# Fitting a minibinder to an anti-sigma factor antagonist

The surface this binder covers is mostly helical, with hydrophobic side chains in the middle and charged residues and loops around the edges. It belongs to the target, an anti-sigma factor antagonist from the bacterial candidate phyla.

Target sequence: MELQTVQTRGVTVVVLTGDLDLSAAEHIKHGLTGLILADCIEKGHSKVVVDLGAVPFIDSSGLAVLVAAMKQARATGGDLRLCALQDEVWSVLEMTGLTNHIVVHGDRQEALSSWE

Starting binder, 90 residues: SNDANLPAGVLSDKELDKNEGTIFKAFRLYDPLNRANKDLKEYKKSKDKELRKELKKKMKEGVEVVKDGVKGFPKLHKFYKKLKKKVEAQ

Here is the predicted structure of the unmutated complex.
Amino acid sequence: MELQTVQTRGVTVVVLTGDLDLSAAEHIKHGLTGLILADCIEKGHSKVVVDLGAVPFIDSSGLAVLVAAMKQARATGGDLRLCALQDEVWSVLEMTGLTNHIVVHGDRQEALSSWE
Amino acid sequence: SNDANLPAGVLSDKELDKNEGTIFKAFRLYDPLNRANKDLKEYKKSKDKELRKELKKKMKEGVEVVKDGVKGFPKLHKFYKKLKKKVEAQ
Repeated sequence: MELQTVQTRGVTVVVLTGDLDLSAAEHIKHGLTGLILADCIEKGHSKVVVDLGAVPFIDSSGLAVLVAAMKQARATGGDLRLCALQDEVWSVLEMTGLTNHIVVHGDRQEALSSWE
Repeated sequence: SNDANLPAGVLSDKELDKNEGTIFKAFRLYDPLNRANKDLKEYKKSKDKELRKELKKKMKEGVEVVKDGVKGFPKLHKFYKKLKKKVEAQ
């Protein structure tokens, strides 16, 4: 599991590559927590887009990390939003009811434009 | 006031806190099904006889372990029934 970040138009884009599962959960949690905290200190809020286009598999540990980070970002006055979900990853979010609580966009550009 | 610019239809964090226990219970029931579905896909692609035998055992176990729990989650139960049928056809 790889985590890369890009700053653009006041938004932190986090690109994940690989399975977001139990083995990756702690590493990704610490990465997202740190990014959100840094954004809050520097900008007064944290606006995050997590690009899941290279993530073929998520389990409950991975989903818990995303929910916790979303809550943290919203607590700063920002948000954490998802983009580019593969069909099976989208299906789990829908089947569990998480799509009612987390914002999902089709691609990165759509997600970035949602704050304009 | 709200810098998050939440789209229409997205429920608040208060609603998430209220429903969180049920949502995470659904996630934990989904995990064995998701893994079984992944094992099925690998099974169909593999020609390795021993790997196919192991995958067949794993995907059957994954479907069996959640059969009762998913009954409380209609969309997840539907996924379970569809996957169970595919796994049993192997």

Every structure and outcome here is a computed prediction, untested by experiment.

Each design makes several replacements in the working design, meaning the best so far, and is compared with it. Replacements carry forward only when the design improves on it. Residues belong to the binder unless marked as the target's.

## Along helix 1

Q: Does Glu20Arg/Asn34Glu/Phe79Ile favour predicted binding or disfavour it?

A: Disfavours it. In the starting binder, Glu20 forms a salt bridge with target Lys71, Asn34 hydrogen-bonds to the backbone of target Ile58, and Phe79 rests on target Met95. The variant cannot be placed reliably, so which of these contacts it loses is unknown.

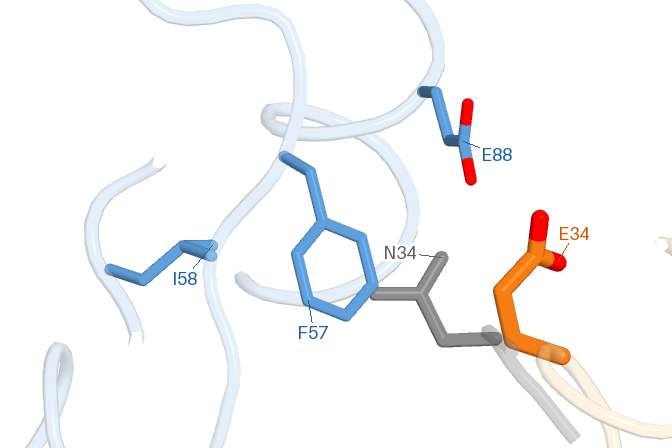
Asn34Glu near target Phe57, Ile58 and Glu88, with the old side chain gray, the new one orange and target residues blue. Each close-up shows one of several predicted models, with close polar atoms joined by dashes; a bond that most other predictions lack is treated as absent in the text.

Q: Is the effect of Gly9Val/Ile23Thr on modelled affinity positive, negative, or null?

A: Strongly negative. Gly9 only grazes target Asn100, as Ile23 does target Thr96 and His101, and the variant has no dependable binding position. Such light contacts do not explain so large a drop.

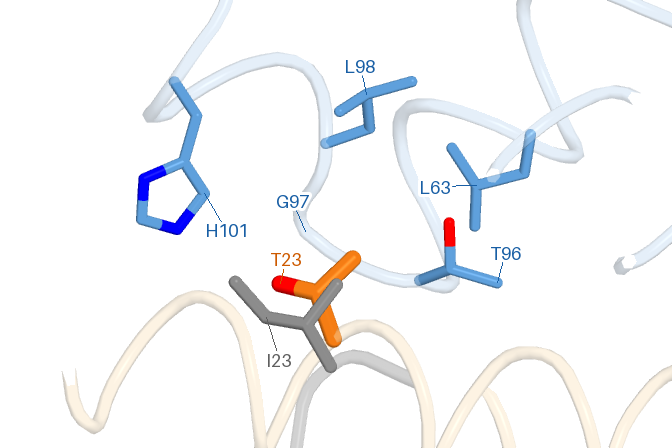
Ile23Thr among target Leu63, Thr96, Leu98 and His101.

Q: If Glu15Arg/Leu16Ala were the only difference from the working design, would predicted binding remain the same?

A: No, it would decrease. Leu16 lies against target Lys71 and His101, while Glu15 just reaches that histidine. Alanine may be too short to replace leucine's packing, though the new complex is too uncertain to tell.

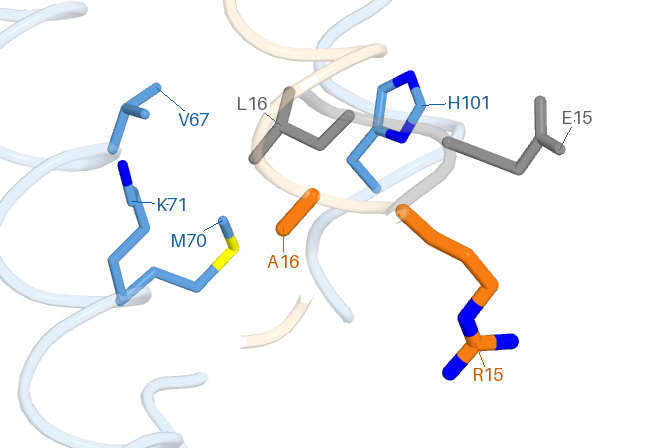
Glu15Arg/Leu16Ala beside target Val67, Met70, Lys71 and His101.

Q: What is the expected affinity change for Asp13Thr/Asn34Gln?

A: An increase, and this becomes the working design. Thr13 trades aspartate's salt bridge with target Arg74 for faint contact. Gln34, like asparagine, leans on target Phe57 and bonds to the backbone of target Ile58. These contacts leave the gain unexplained.

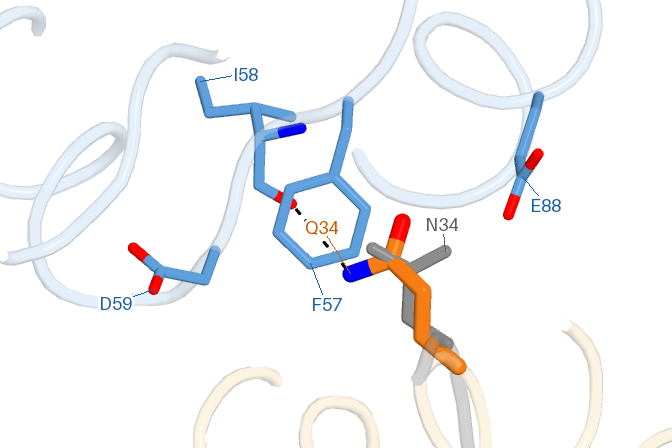
Asn34Gln with target Phe57, Ile58, Asp59 and Glu88.

Q: Is Asp3Glu/Asn19Tyr/Phe27Lys predicted to be a better binder, a worse binder, or equivalent?

A: A far worse binder. Phe27 covers target Ser60, Leu63 and Thr96, whereas Lys27 only brushes the serine. The binder shifts, Glu3 has no lasting contact, and Tyr19 settles against target Val67, Met70, Leu98 and His101. Bringing a charge to the largely nonpolar patch under position 27 may outweigh that new packing.

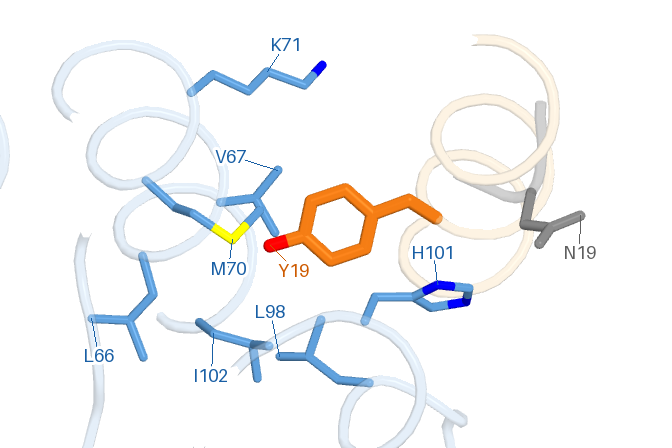
Asn19Tyr among target Val67, Met70, Leu98 and His101.

## The N-terminal loop and the target's Phe57 edge

Q: What is the computed verdict on Asn2Met/Val10Leu: a help, a hindrance, or neither?

A: Neither, really, so the working design stays. Met2 makes no stable contact, and position 10 leaves target His101 and Val103 to skim target Arg74. Ser12 and Thr13 gain contacts with that arginine, which may offset losses elsewhere in the loop.

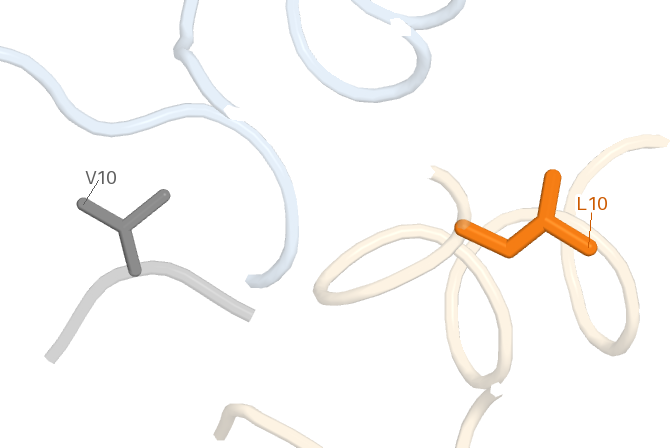
Val10Leu, with the old binder overlaid on the new pose and no target residue near enough to draw.

Q: Does Gln34Asn/Lys38Arg/Leu76Ile favour modelled binding or disfavour it?

A: Favours it greatly, and all three replacements enter the working design. Arg38 keeps lysine's contact with target Phe57 and adds a salt bridge to target Asp19; its flat, charged guanidinium group suits both a ring and a carboxylate. Ile76 sits against target Met95, which leucine hardly reaches. The restored Asn34 makes the same contacts as glutamine. No single replacement can be given the credit.

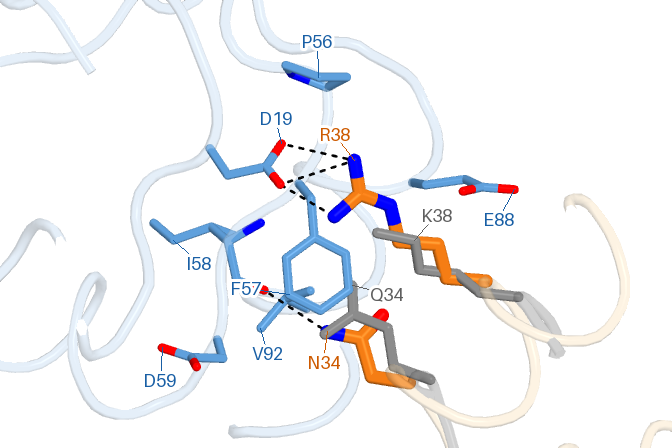
Gln34Asn/Lys38Arg near target Asp19, Phe57 and Ile58.

Q: Is the effect of Pro7Ser/Glu20Ile/Arg35Lys on predicted affinity positive, negative, or null?

A: Negative, by a wide margin. Ile20 exchanges the salt bridge with target Lys71 for contact with target Val67, and Lys35 loses arginine's hold on target Phe57. The binder moves, taking position 7 from target Arg81 and Val103 to target Trp90, Thr99 and Val104. Serine's new hydrogen bonds apparently do not compensate.

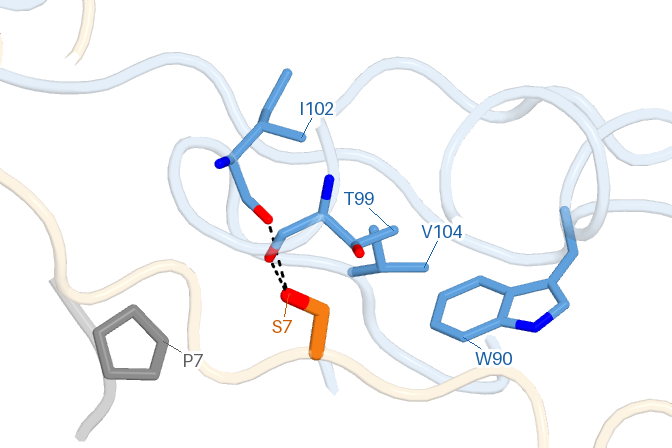
Pro7Ser near target Trp90, Thr99, Ile102 and Val104, with the old binder overlaid on the new pose.

Q: If Arg38Met/Phe79Tyr were the only change, would computed binding remain the same?

A: No, it would decrease. Met38 still meets target Phe57, and Tyr79 still meets target Met95. Neutral methionine, however, cannot form the salt bridge with target Asp19, and Asn34 loses its bond to the target backbone. These polar losses are a plausible cause.

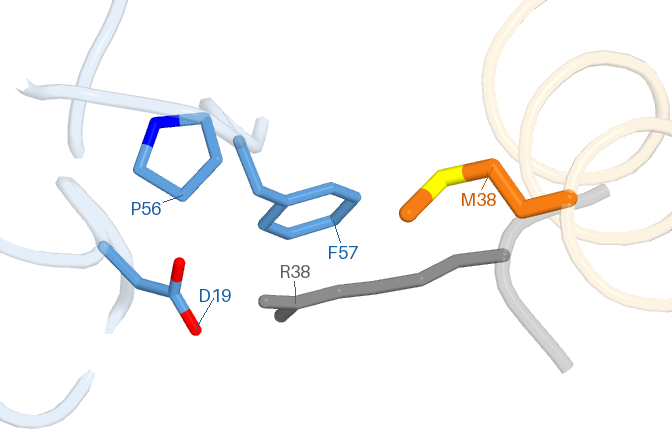
Arg38Met beside target Asp19, Pro56 and Phe57.

## The target's helical face

Q: What affinity change is expected for Thr13Tyr/Ala26Thr/Asn37Arg?

A: A decrease. Tyr13 and Arg37 firm up faint contacts with target Lys71 and Glu88, respectively. But Thr26 loses alanine's close fit against target Thr96, and Ile76 comes away from target Met95. A branched side chain at 26 may hold the surfaces apart.

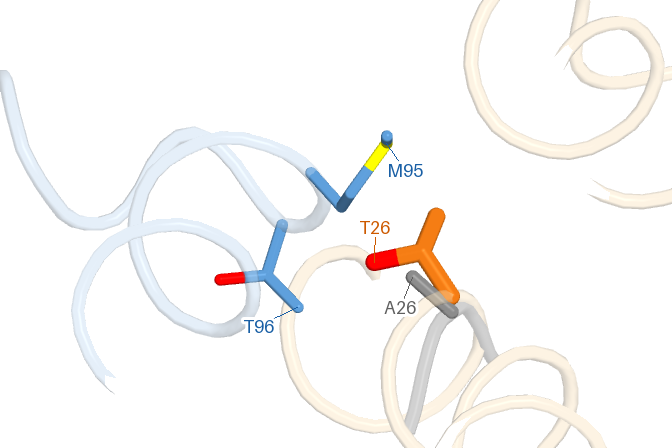
Ala26Thr opposite target Met95 and Thr96.

Q: Evaluate Glu15Thr/Leu16His: is its predicted binding better, worse, or equivalent?

A: Far worse. Position 15 loses its light touch on target His101, position 16 lets go of target Lys71 and His101, and the binder repositions. Polar histidine is probably a poor substitute where leucine provides hydrophobic packing.

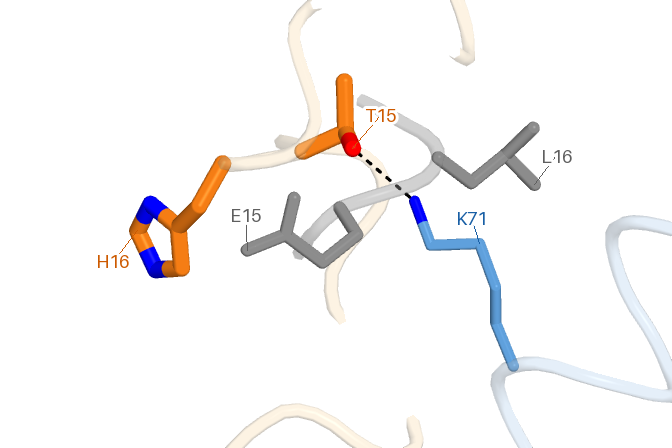
Glu15Thr/Leu16His with target Lys71, the old binder superimposed on the new pose.

Q: Is Asn2Ser/Leu6Phe/Ala26Leu a help, a hindrance, or neither for modelled binding?

A: A hindrance. Ser2 drops asparagine's contact with target Gly77, while Phe6 stays on target Arg74 and Leu26 on target Thr96. The larger side chains may fit less comfortably, but the contacts show no clear cause.

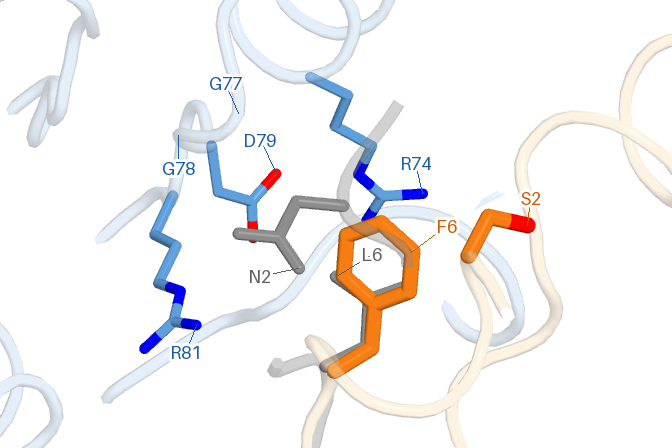
Asn2Ser/Leu6Phe near target Arg74, Gly77 and Arg81.

Q: Is Leu6Lys/Leu11Ala predicted to favour binding or disfavour it?

A: To disfavour it. Position 6 leaves target Arg74. Leu11 nestles against target Asn100 and His101 and shares a backbone hydrogen bond with the former, whereas Ala11 bonds through its backbone to target Arg74. The leucines may help seat the loop.

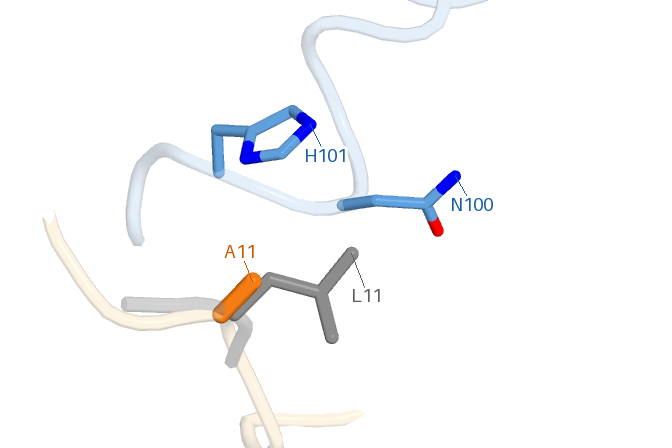
Leu11Ala with target Asn100 and His101.

## The charged rims

Q: Is the computed effect of Asp17Leu/Glu20Asp/Arg35Asn on affinity positive, negative, or null?

A: Sharply negative. Asp20 preserves a salt bridge with target Lys71, but Leu17 turns another into simple packing. Asn35 leaves target Phe57, and nearby Asn34 and Arg38 lose their bonds to target Ile58 and Asp19. As with Arg35Lys, a large drop accompanies arginine's removal, suggesting that it steadies this edge.

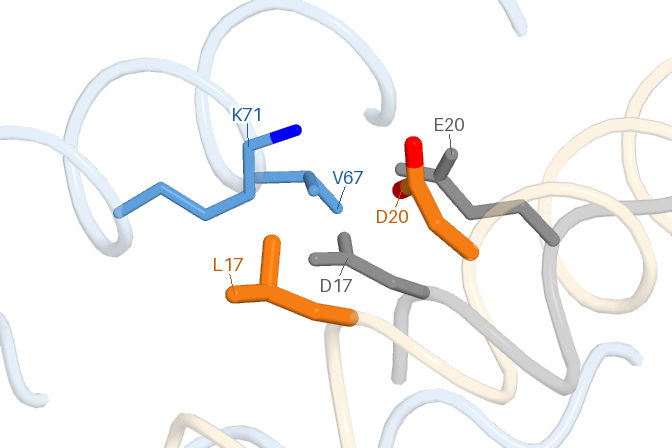
Asp17Leu/Glu20Asp beside target Val67 and Lys71.

Q: If Ala26Asp/Lys41Arg were the only difference, would modelled binding remain the same?

A: No, it would decrease. Arg41 retains lysine's salt bridge to target Glu88 and adds packing, but Asp26 loses alanine's contact with target Thr96. Aspartate is the likelier cause, since a carboxylate is costly to strip of water in a close fit.

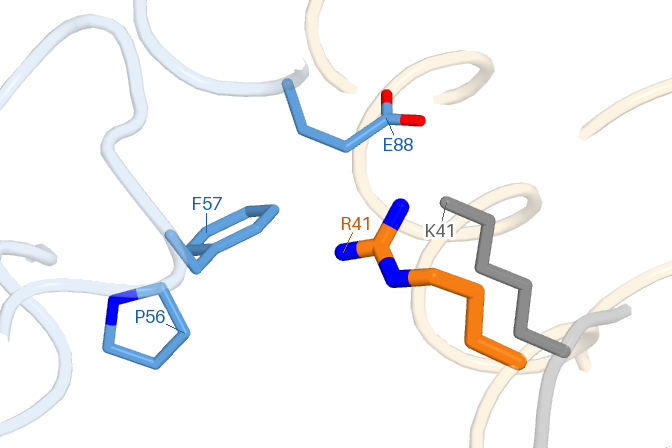
Lys41Arg near target Pro56, Phe57 and Glu88.

Q: What is the expected affinity change for Ser12Thr/Leu16His?

A: A large decrease. Thr12 loses serine's slight contacts with target Arg74 and His101. Position 16 again parts from target Lys71 and His101 as the binder shifts. The same result with a different companion replacement points toward His16.

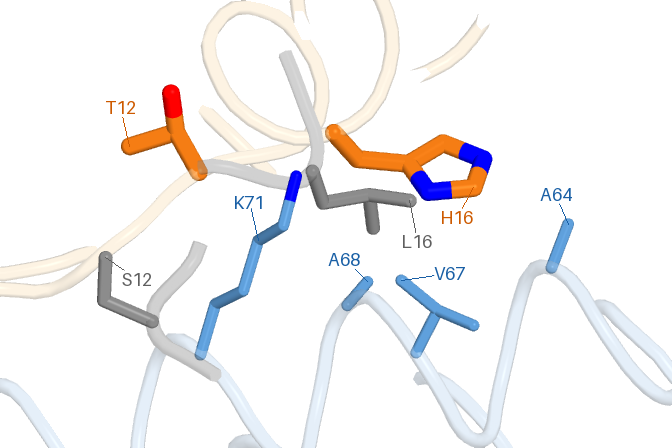
Ser12Thr/Leu16His with target Ala64, Val67, Ala68 and Lys71, the old binder overlaid on the new pose.

## Helix 4 and the central patch

Q: Evaluate Asp17Asn/Ile76Phe: is it modelled as a better binder, a worse binder, or equivalent?

A: A worse binder. Asn17 reduces the salt bridge with target Lys71 to a hydrogen bond. Phe76 still touches target Met95, but Ala26 lifts off target Thr96. Either the missing charge or the bulkier ring could be responsible.

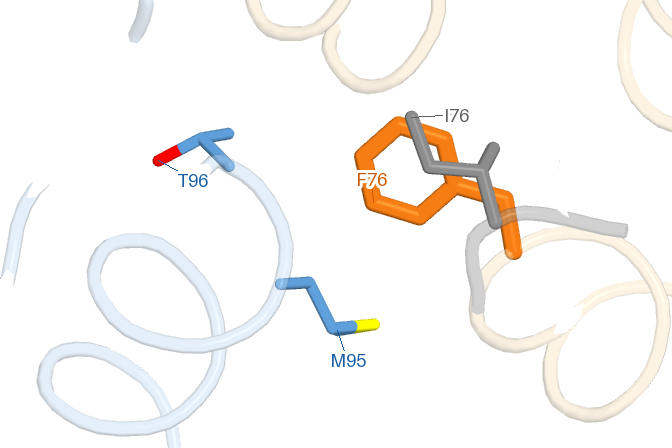
Ile76Phe beside target Met95 and Thr96.

Q: What is the verdict on Leu16Tyr/Lys41Asn/Ile76Asp: a help, a hindrance, or neither for predicted binding?

A: A hindrance. Tyr16 keeps leucine's partners and also reaches target Val67. However, Asn41 gives up the salt bridge with target Glu88, and Asp76 the hydrophobic contact with target Met95. Those losses probably outweigh the added packing.

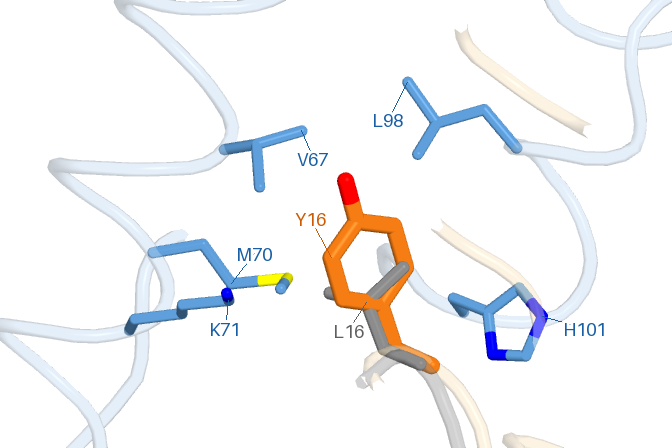
Leu16Tyr among target Val67, Met70, Lys71 and His101.

Q: Does Asn5Val/Glu20Lys/Phe27Ala favour computed binding or disfavour it?

A: Favours it, and this becomes the working design. Locally, little explains why: Val5 has no lasting contact, Lys20 puts a like charge beside target Lys71 in place of a salt bridge, and Ala27 keeps only target Ser60 of phenylalanine's partners. Phe24, however, now lies on target Leu63 and Val67. A small, neutral residue at 27 may let the helix settle in a way lysine does not, though no design tests that alone.

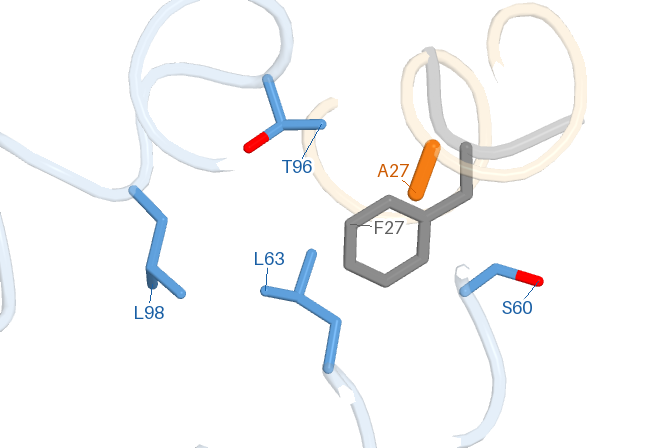
Phe27Ala with target Ser60, Leu63, Thr96 and Leu98.

## The whole interface

The best design overall carries Asn5Val/Asp13Thr/Glu20Lys/Phe27Ala/Lys38Arg/Leu76Ile. It is predicted to bind far better than the starting binder, and its interface is modelled with confidence.

Final sequence: SNDAVLPAGVLSTKELDKNKGTIFKAARLYDPLNRANRDLKEYKKSKDKELRKELKKKMKEGVEVVKDGVKGFPKIHKFYKKLKKKVEAQ

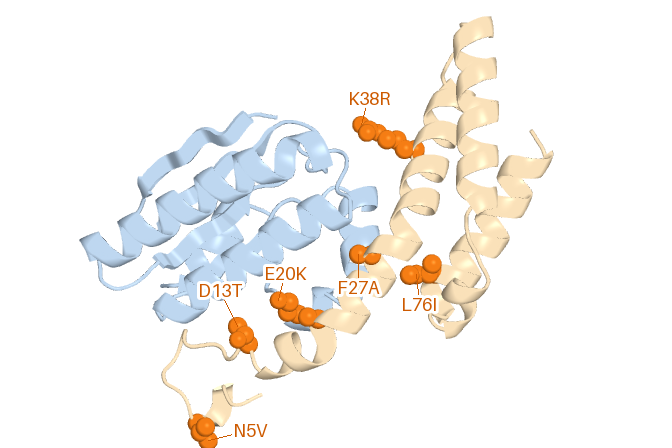
The final complex, with the target pale blue, the binder pale orange and side chains that differ from the start as orange spheres.

Because replacements always come in groups, the preferences of individual positions are inferences. Helix 1 carries most of the interface. At one end, the predictions favour leucine at 16 against target Lys71 and His101, with an acidic residue at 17 to pair with the lysine. A negative charge at 20 appears dispensable.

In the middle, they favour small alanines at 26 and 27 among larger hydrophobic side chains: Ile23 on target Leu98, Phe24 on target Leu63, Ala64 and Val67, and Ile76 and Phe79 from helix 4 on target Met95. Tyr30 also covers that methionine, and Asp31 hydrogen-bonds to target Ser60, although these two, like Phe24, are never varied.

At the other end, the predictions favour an amide at 34 for the backbone of target Ile58 and arginines at 35 and 38 against target Phe57. Arg38 also pairs with target Asp19, and Lys41 with target Glu88.

Predicted binding falls in designs that put histidine or alanine at 16, enlarge Ala26, place a charge at 27 or 76, remove the loop leucines at 6 and 11, or give up Arg35 or Arg38. Extra contacts elsewhere are no assurance of making up for these changes.